User: The target is an Rrf2 family transcriptional regulator from Pseudomonadota: MILSRTSQYAVQALIYMATQPDATPVLNKDIAAKLGVPAPYLAKILQSLAKGNLLFSFRGRLGGFCLREGGEKITLMQIFLLTEGPAFTQSCLLGLKKCSDETACPLHFRWVPVKKKIIDLLHETTLDKLAKAVESGKYRLADVPGLLFEQVKA
The starting minibinder is: SKKEELAFLKYVEEQLEEILEKLKKKIHKYDSAIKKKGESGELARKLRRTKNKYRPLNAIYQIVYARIEELKEELQ

A model of the two together, with the target as the first chain:
């Protein structure tokens, strides 16, 4: 599965915020420094997530972003529907055109069962689970998208 | 006057920022201690109480910030 750079950074930013206290905003510049991402690029991603009600946005010198109440239970599916668009589950996920049984590419019917397992994983994976994995020291924040697909192999 | 209101609100903004900075430091201190030592009933209560002070003051801060920005536009 090929995720956009926006989706990858959105997941990483949200996981980072899930490791922080939920009452105090985190500045865009501090998140950008943590991820190694240009701050203006990250700011656009975070504003989009706030418009999608995954984050609260606060103004002023003590402003920034924090997860909404209960945000630790936000799923990867919720994130990707916002960052990839509402038709995300109907896409090929391989980065090809939208596939259906009527417009199937040569890989479609072999791919459908794998795609269903990936979709189920995205519905089941929450920010708190990913934050715990990163906080344990076993996994790096930058490696999180790659780790998701290793689970599908089994 | 609008100029007098702006000056007063900037003073209020500065006072709120001082208080919020102190509360934010306490929140991070308690959160970090819980992660290092494990949760205790005392630390959990201190963290919860400090967050409960922070949230309403931050809401007031956002209102004050927004009015300051309105006044700046009206006075330019």
């Amino acid at each position: 599965m090929i995720l956009s750079r926006t989706s990858q950074y959105a997941v990483q930013a949200l996981i980072y915020m899930a490791t922080q206290p939920d009452a105090t905003p985190v500045l865009n510049k501090d998140i950008a420094a943590k991820l190694g991402v240009p701050a203006p690029y990250l700011a656009k991603i975070l504003q989009s997530l706030a418009k999608g009600n995954l984050l609260f946005s606060f103004r002023g010198r003590l402003g920034g972003f924090c997860l909404r109440e209960g945000g630790e239970k936000i799923t990867l599916m919720q994130i990707f529907l916002l960052t990839e668009g509402p038709a995300f589950t109907q896409s090929c996920l391989l980065g090809l055109k939208k596939c259906s049984d009527e417009t199937a590419c040569p890989l479609h019917f072999r791919w459908v069962p794998v795609k269903k397992k990936i979709i189920d994983l995205l519905h089941e994976t929450t920010l708190d689970k990913l934050a715990k994995a990163v906080e344990s020291g076993k996994y790096r924040l930058a490696d999180v998208p790659g780790l998701l697909f290793e689970q599908v192999k089994a | 006057s609008k100029k007098e209101e702006l000056a007063f609100l900037k003073y209020v903004e500065e006072q709120l920022e001082e208080i919020l900075e102190k509360l934010k430091k306490k929140i991070h201190k308690y959160d970090s201690a819980i992660k290092k030592k494990g949760e205790s009933g005392e630390l959990a209560r201190k963290l919860r109480r400090t967050k409960n002070k922070y949230r309403p003051l931050n809401a007031i801060y956002q209102i004050v910030y927004a009015r300051i920005e309105e006044l700046k536009e009206e006075l330019q």
Where do they meet?

Model: Two binder helices lie across two mostly loop stretches of the target, Thr19 to Pro25 and Phe58 to Gly63, and also reach its Glu135. All structures and binding effects here are computed, not measured. Each variant is compared with the reference, the best design so far.

User: I'm thinking about K51R+Y65Q for the binder. Worth it?

Model: Probably not; binding is predicted to fall sharply. Binder Lys51 forms a salt bridge with target Asp22, and binder Tyr65 rests against target Arg59 and Gly60. Arginine keeps the charge but is bulkier, while glutamine lacks the ring. The variant has no reliable placement, and either replacement could be responsible.

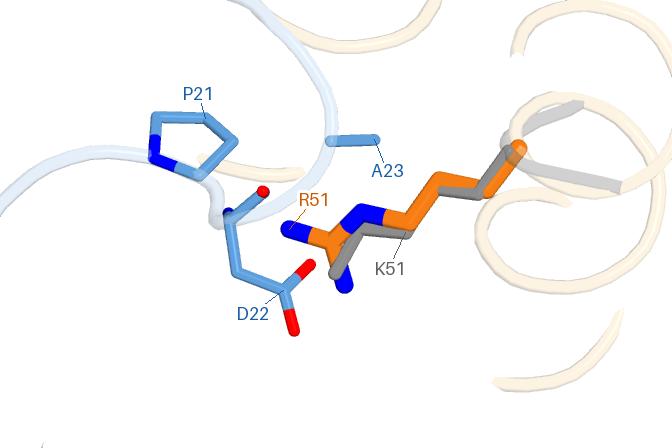
K51R overlaid on the earlier pose near target Asp22 and Ala23, with the old side chain gray, the new orange and target residues blue. These views use one predicted model apiece and draw its polar contacts as dashes; the discussion ignores those that don't recur across predictions.

User: Is E17D+K51R+E69K harmful or helpful?

Model: Very harmful, apparently: no convincing complex is predicted. Binder Glu17 pairs with target Arg61, which a shorter aspartate might miss, while binder Glu69 only grazes target Arg59. K51R recurs, making it suspect, though it is never tested alone.

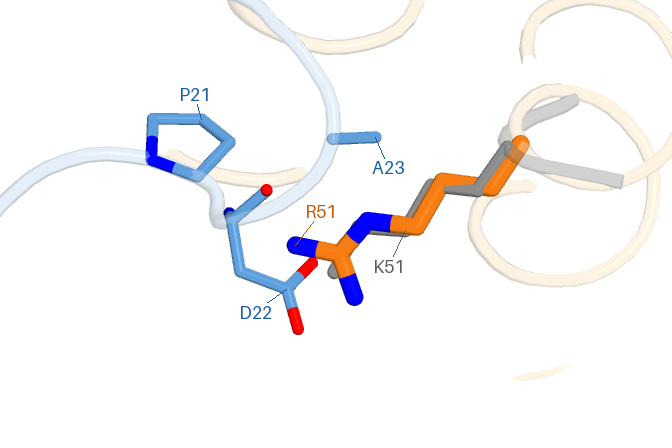
K51R overlaid on the earlier pose beside target Asp22 and Ala23.

User: Is K35Y predicted to be the better binder?

Model: Yes, predicted better, and it becomes the reference. Lys35, on the binder's first helix, pairs with target Glu135 and hydrogen-bonds to the target's Thr19 backbone. Tyrosine instead bonds to the Glu135 backbone and packs against that residue and target Phe149. Binder Asp31 also gains a salt bridge to target Lys153. The new contacts seem to outweigh the lost ones.

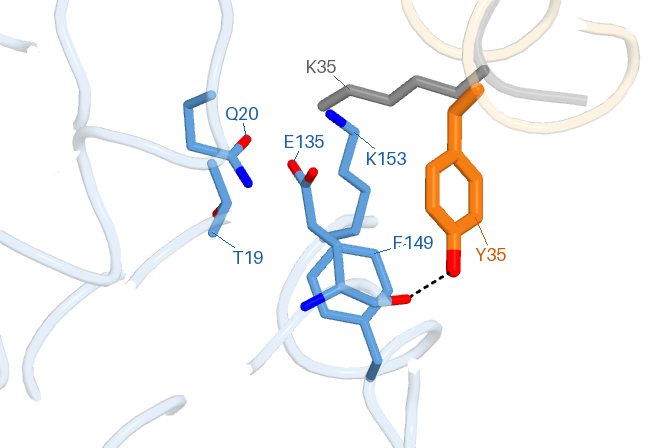
K35Y with target Thr19, Glu135, Phe149 and Lys153.

User: How would Q62E+E69I change engagement with the target?

Model: It greatly weakens predicted engagement, leaving the binder's position uncertain. Binder Gln62 lies against target Phe58 and Arg59 and hydrogen-bonds to the latter's backbone. Glutamate lacks the amide that can donate such a bond, a plausible cause, although E69I may contribute.

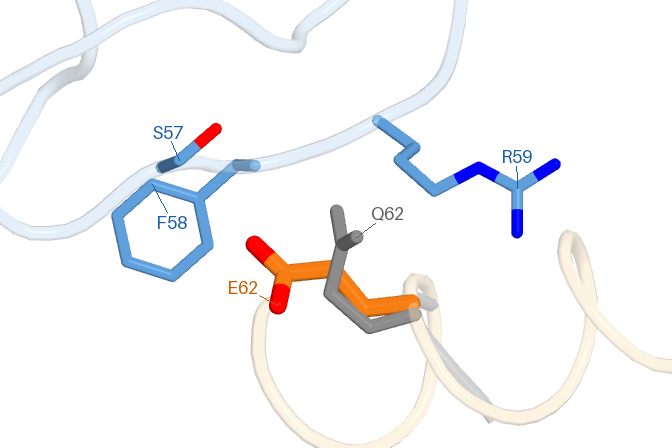
Q62E overlaid on the earlier pose by target Phe58 and Arg59.

User: Evaluate the effect of D31E on affinity.

Model: Predicted affinity drops steeply, with no dependable pose. Binder Asp31 sits against target Pro21 and pairs with target Lys153. Glutamate keeps the charge, so its extra length or flexibility may be the trouble.

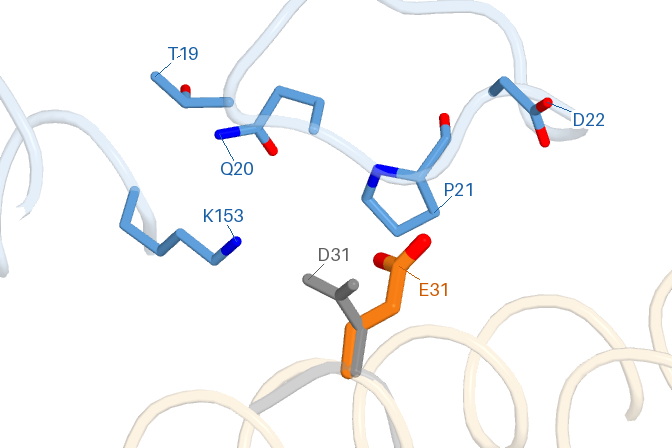
D31E overlaid on the earlier pose near target Pro21 and Lys153.

User: Does binding survive L20V+K24R intact?

Model: No, it weakens greatly in the prediction, and the binder finds no clear placement. Binder Leu20 contacts target Leu62, and binder Lys24 contacts target Thr24. Valine may fall short, or arginine may fit poorly.

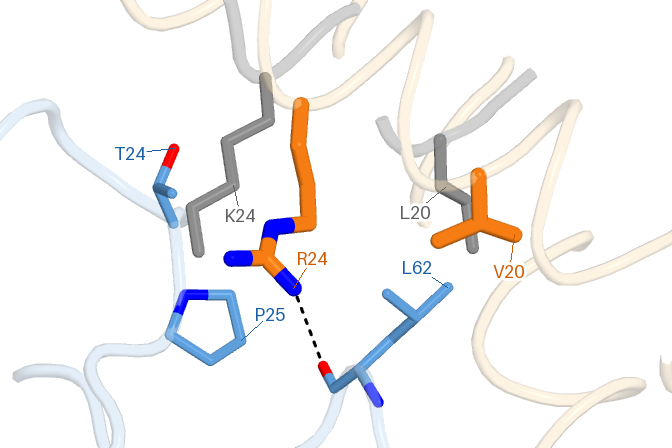
L20V+K24R with target Thr24, Pro25 and Leu62.

User: What about E21A+E69V? Worth it?

Model: Probably not; a large loss of binding is predicted, without a trustworthy pose. Binder Glu21 pairs with target Arg61 and touches target Leu62. Alanine cannot form that salt bridge, which probably matters more than changing the binder's peripheral Glu69.

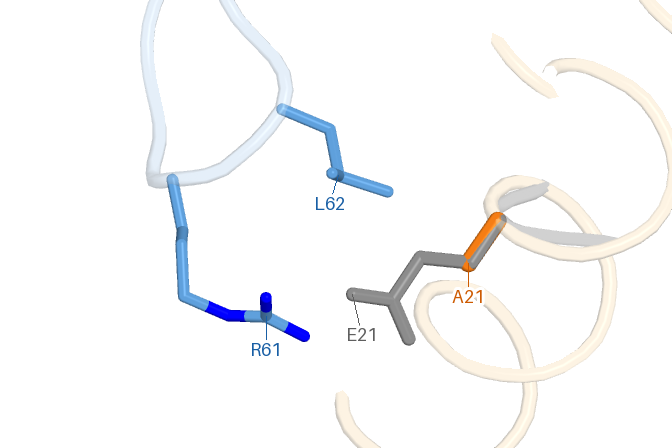
E21A overlaid on the earlier pose beside target Arg61 and Leu62.

User: Does K24H+I27Y+N58M help or harm?

Model: It harms predicted binding badly. Binder residue 24 moves from target Thr24 to target Leu27. Binder Ile27 packs against target Pro21 and Thr24, which tyrosine only brushes, while methionine keeps binder Asn58's contact with target Phe58. The binder also loses its His28 contacts and Asp31 salt bridge, suggesting the new rings unsettle the first helix.

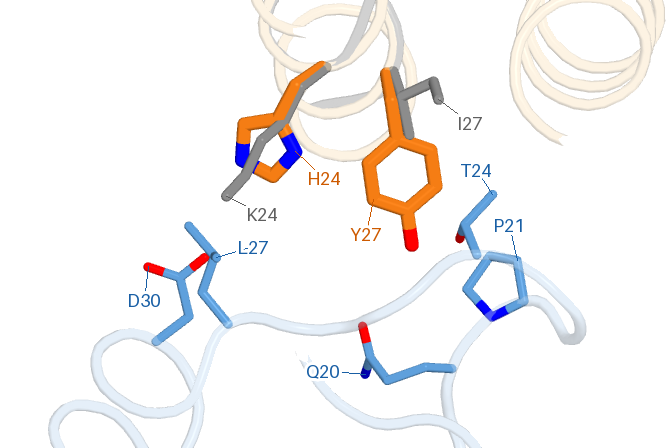
K24H+I27Y, with the old binder overlaid on the new pose, near target Pro21, Thr24 and Leu27.

User: Does R55Y come out as the better binder?

Model: No, predicted far worse, with no credible complex. Arg55, on the binder's second helix, pairs with target Asp22 and touches target Ala23. Tyrosine is neutral and more rigid, so this spot seems to need a flexible positive side chain.

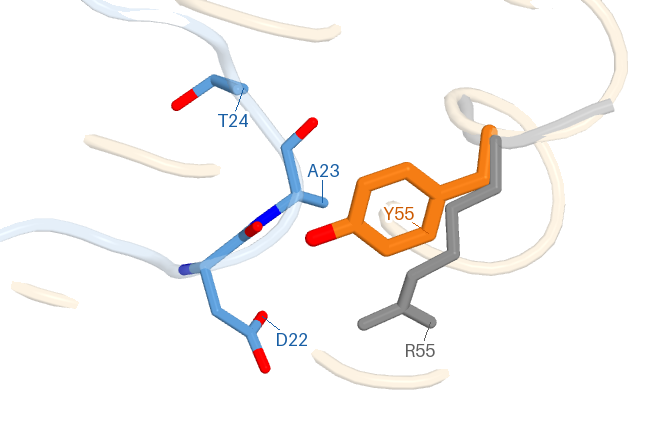
R55Y overlaid on the earlier pose by target Asp22 and Ala23.

User: How would L20M change engagement?

Model: It weakens modelled engagement. Like leucine, methionine touches target Leu62. Binder Tyr61 gains contact with target Gly60, but binder Tyr35 and Tyr54 lose target Phe149 and Pro25, respectively. The local contact doesn't explain the loss; the binder may sit a little differently.

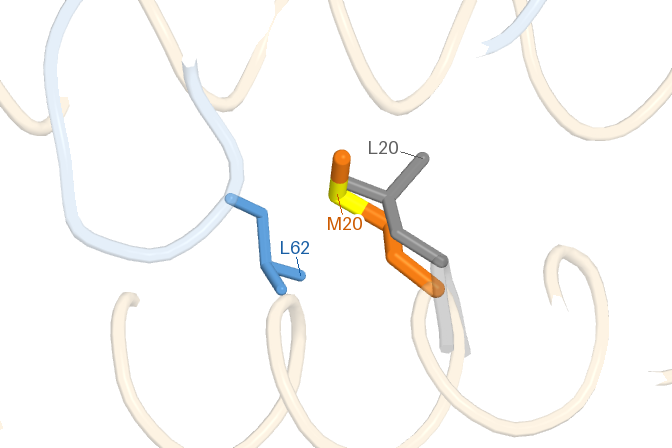
L20M beside target Leu62.

User: Evaluate E21L+K24E+Y65F for affinity.

Model: Expected affinity falls sharply, and the pose is unresolved. The binder gives up an acid facing target Arg61, reverses a charge beside target Thr24, and drops a hydroxyl near target Arg59 and Gly60. Their separate effects are unknown, though losing the acid echoes E21A.

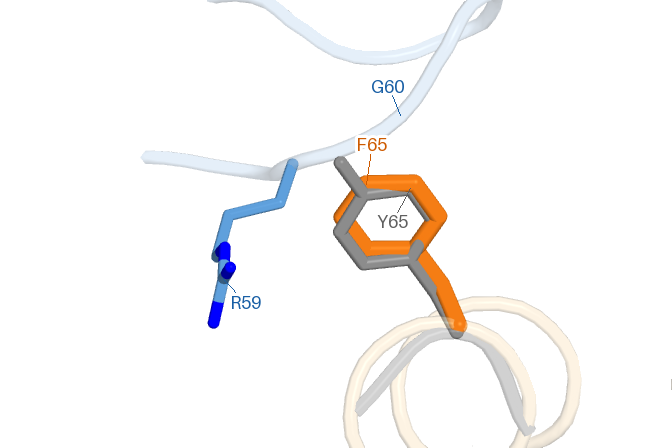
Y65F overlaid on the earlier pose against target Arg59 and Gly60.

User: Does binding stay intact with E17Y?

Model: No, it is predicted to be much weaker. Tyrosine still packs against target Arg61 and Leu62 but cannot form glutamate's salt bridge. Binder Glu14 picks up Arg61, yet binder Glu21 loses it, and the contacts with target Lys153 by salt bridge and Phe149 by packing disappear. Packing apparently cannot replace the charge here.

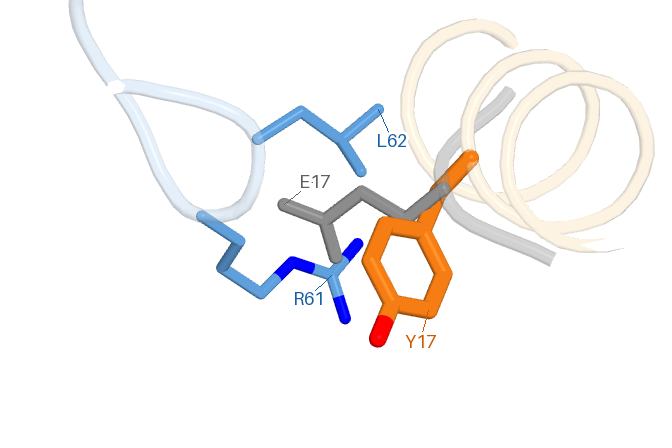
E17Y with target Arg61 and Leu62.

User: I'm considering L20I+K24G+R55V. Worth it?

Model: Probably not; predicted binding falls a long way, with no settled placement. Isoleucine reshapes the contact with target Leu62, glycine removes the side chain touching target Thr24, and valine cannot pair with target Asp22. Glycine and valine also favor helices poorly, so several causes are possible.

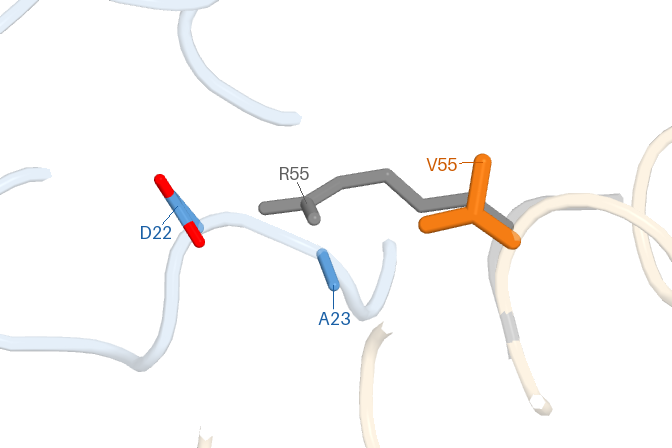
R55V overlaid on the earlier pose near target Asp22 and Ala23.

User: Is E21D+N58F harmful or helpful?

Model: Helpful, according to the prediction, and both carry into the reference. Binder Asp21 keeps the salt bridge to target Arg61, though it no longer touches target Leu62. The binder's Asn58 touches target Phe58; its new phenylalanine also reaches target Pro25. That nonpolar packing may offset a few contacts lost elsewhere, but neither replacement is isolated.

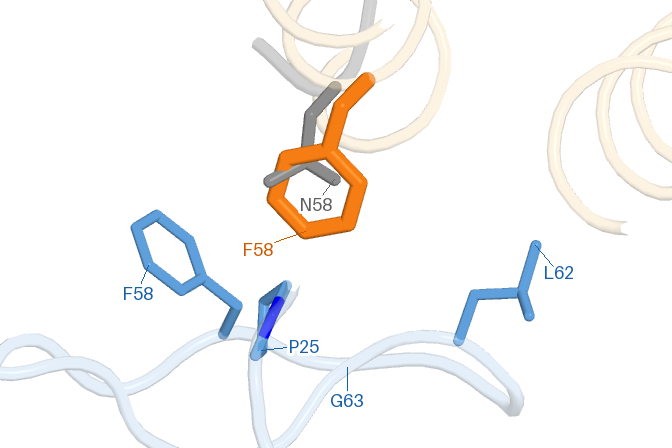
N58F among target Pro25, Phe58 and Leu62.

User: Is D31H+Y35L+A66D predicted to bind better?

Model: Yes, predicted better, so this is the new reference. Binder His31 stays on target Pro21, trading the Lys153 salt bridge for a hydrogen bond to the target's Thr19 backbone. Binder Leu35 lacks tyrosine's hydrogen bond but packs against target Glu135 and Val152. Where binder Ala66 has no stable contact, aspartate pairs with target Arg59. Binder Phe58 also reaches target Leu62. The credit belongs to the combination.

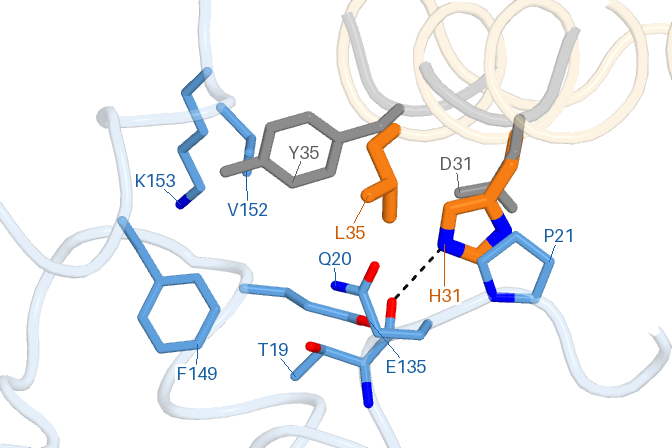
D31H+Y35L with target Thr19, Pro21, Glu135 and Val152.

User: What would L20F+D21E+F58K do to engagement?

Model: Computed engagement weakens greatly, leaving no firm pose. Lysine puts a charge where the binder's ring meets target Pro25, Phe58 and Leu62, and phenylalanine at binder position 20 may crowd that same leucine. Restoring binder Glu21, which pairs with target Arg61 in earlier designs, seems less suspect.

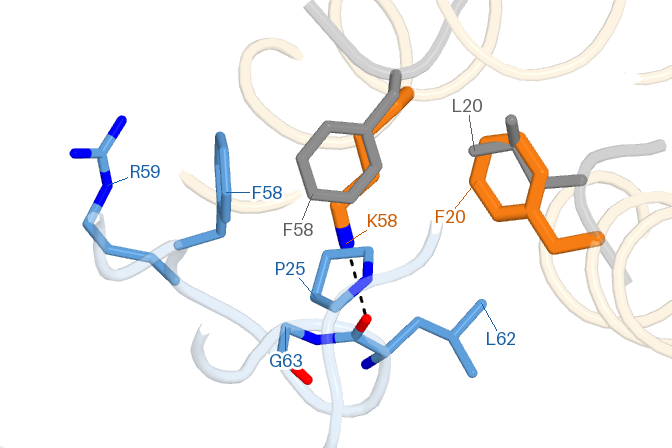
L20F+F58K near target Pro25, Phe58 and Leu62.

User: Evaluate the effect of I27R+H28V on affinity.

Model: Predicted affinity decreases steeply. Binder Arg27 replaces isoleucine's packing on target Pro21 and Thr24 with hydrogen bonds to Thr24 and the target's Asp22 backbone. Binder Val28 loses histidine's bond to Thr24 and hardly reaches Pro21. Binder Tyr54 also loses its packing, and binder Arg55 its salt bridge, so the new bonds seem poor compensation.

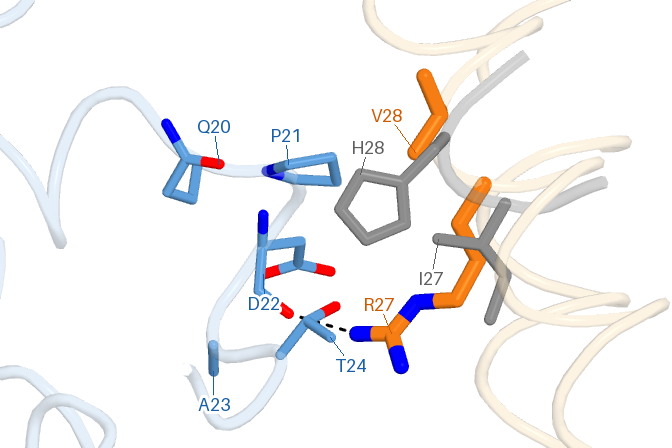
I27R+H28V beside target Pro21, Asp22 and Thr24.

User: Which design is best overall?

Model: The one with E21D+D31H+K35L+N58F+A66D relative to the start, predicted to bind far better and in a confident pose: SKKEELAFLKYVEEQLEEILDKLKKKIHKYHSAILKKGESGELARKLRRTKNKYRPLFAIYQIVYDRIEELKEELQ

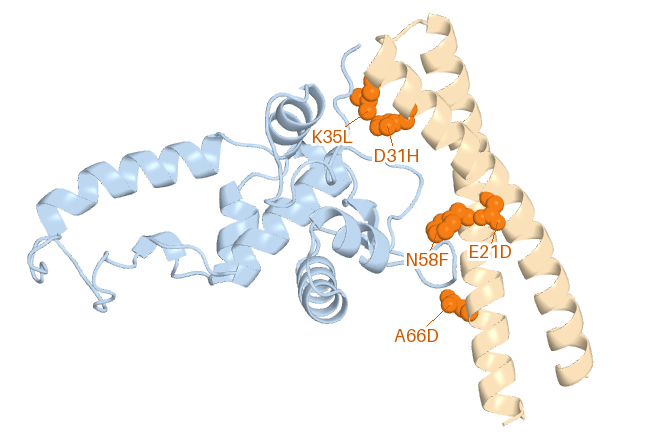
The final complex, with the target pale blue, the binder pale orange and side chains that differ from the start as orange spheres.

User: What does this target want from a binder?

Model: The predictions favor matched charges around a nonpolar patch. Binder Glu17 and Asp21 face target Arg61, binder Asp66 faces target Arg59, and binder Lys51 and Arg55 face target Asp22. Binder Leu20 and Phe58 cover target Leu62, with the ring also meeting target Pro25 and Phe58.

On the binder, Lys24, Ile27, His28, His31 and Tyr54 line the target's Thr19 to Thr24 stretch, while Tyr61, Gln62 and Tyr65 supply packing and backbone hydrogen bonds along its Phe58 to Leu62 loop. Binder position 35 appears to prefer an uncharged side chain that packs.

The predictions argue against neutralizing binder positions 17, 21 or 55, or replacing Leu20, Ile27 or His28, though much of that evidence comes from combined replacements. Even conservative swaps deserve caution, since D31E and L20M each lower predicted binding alone.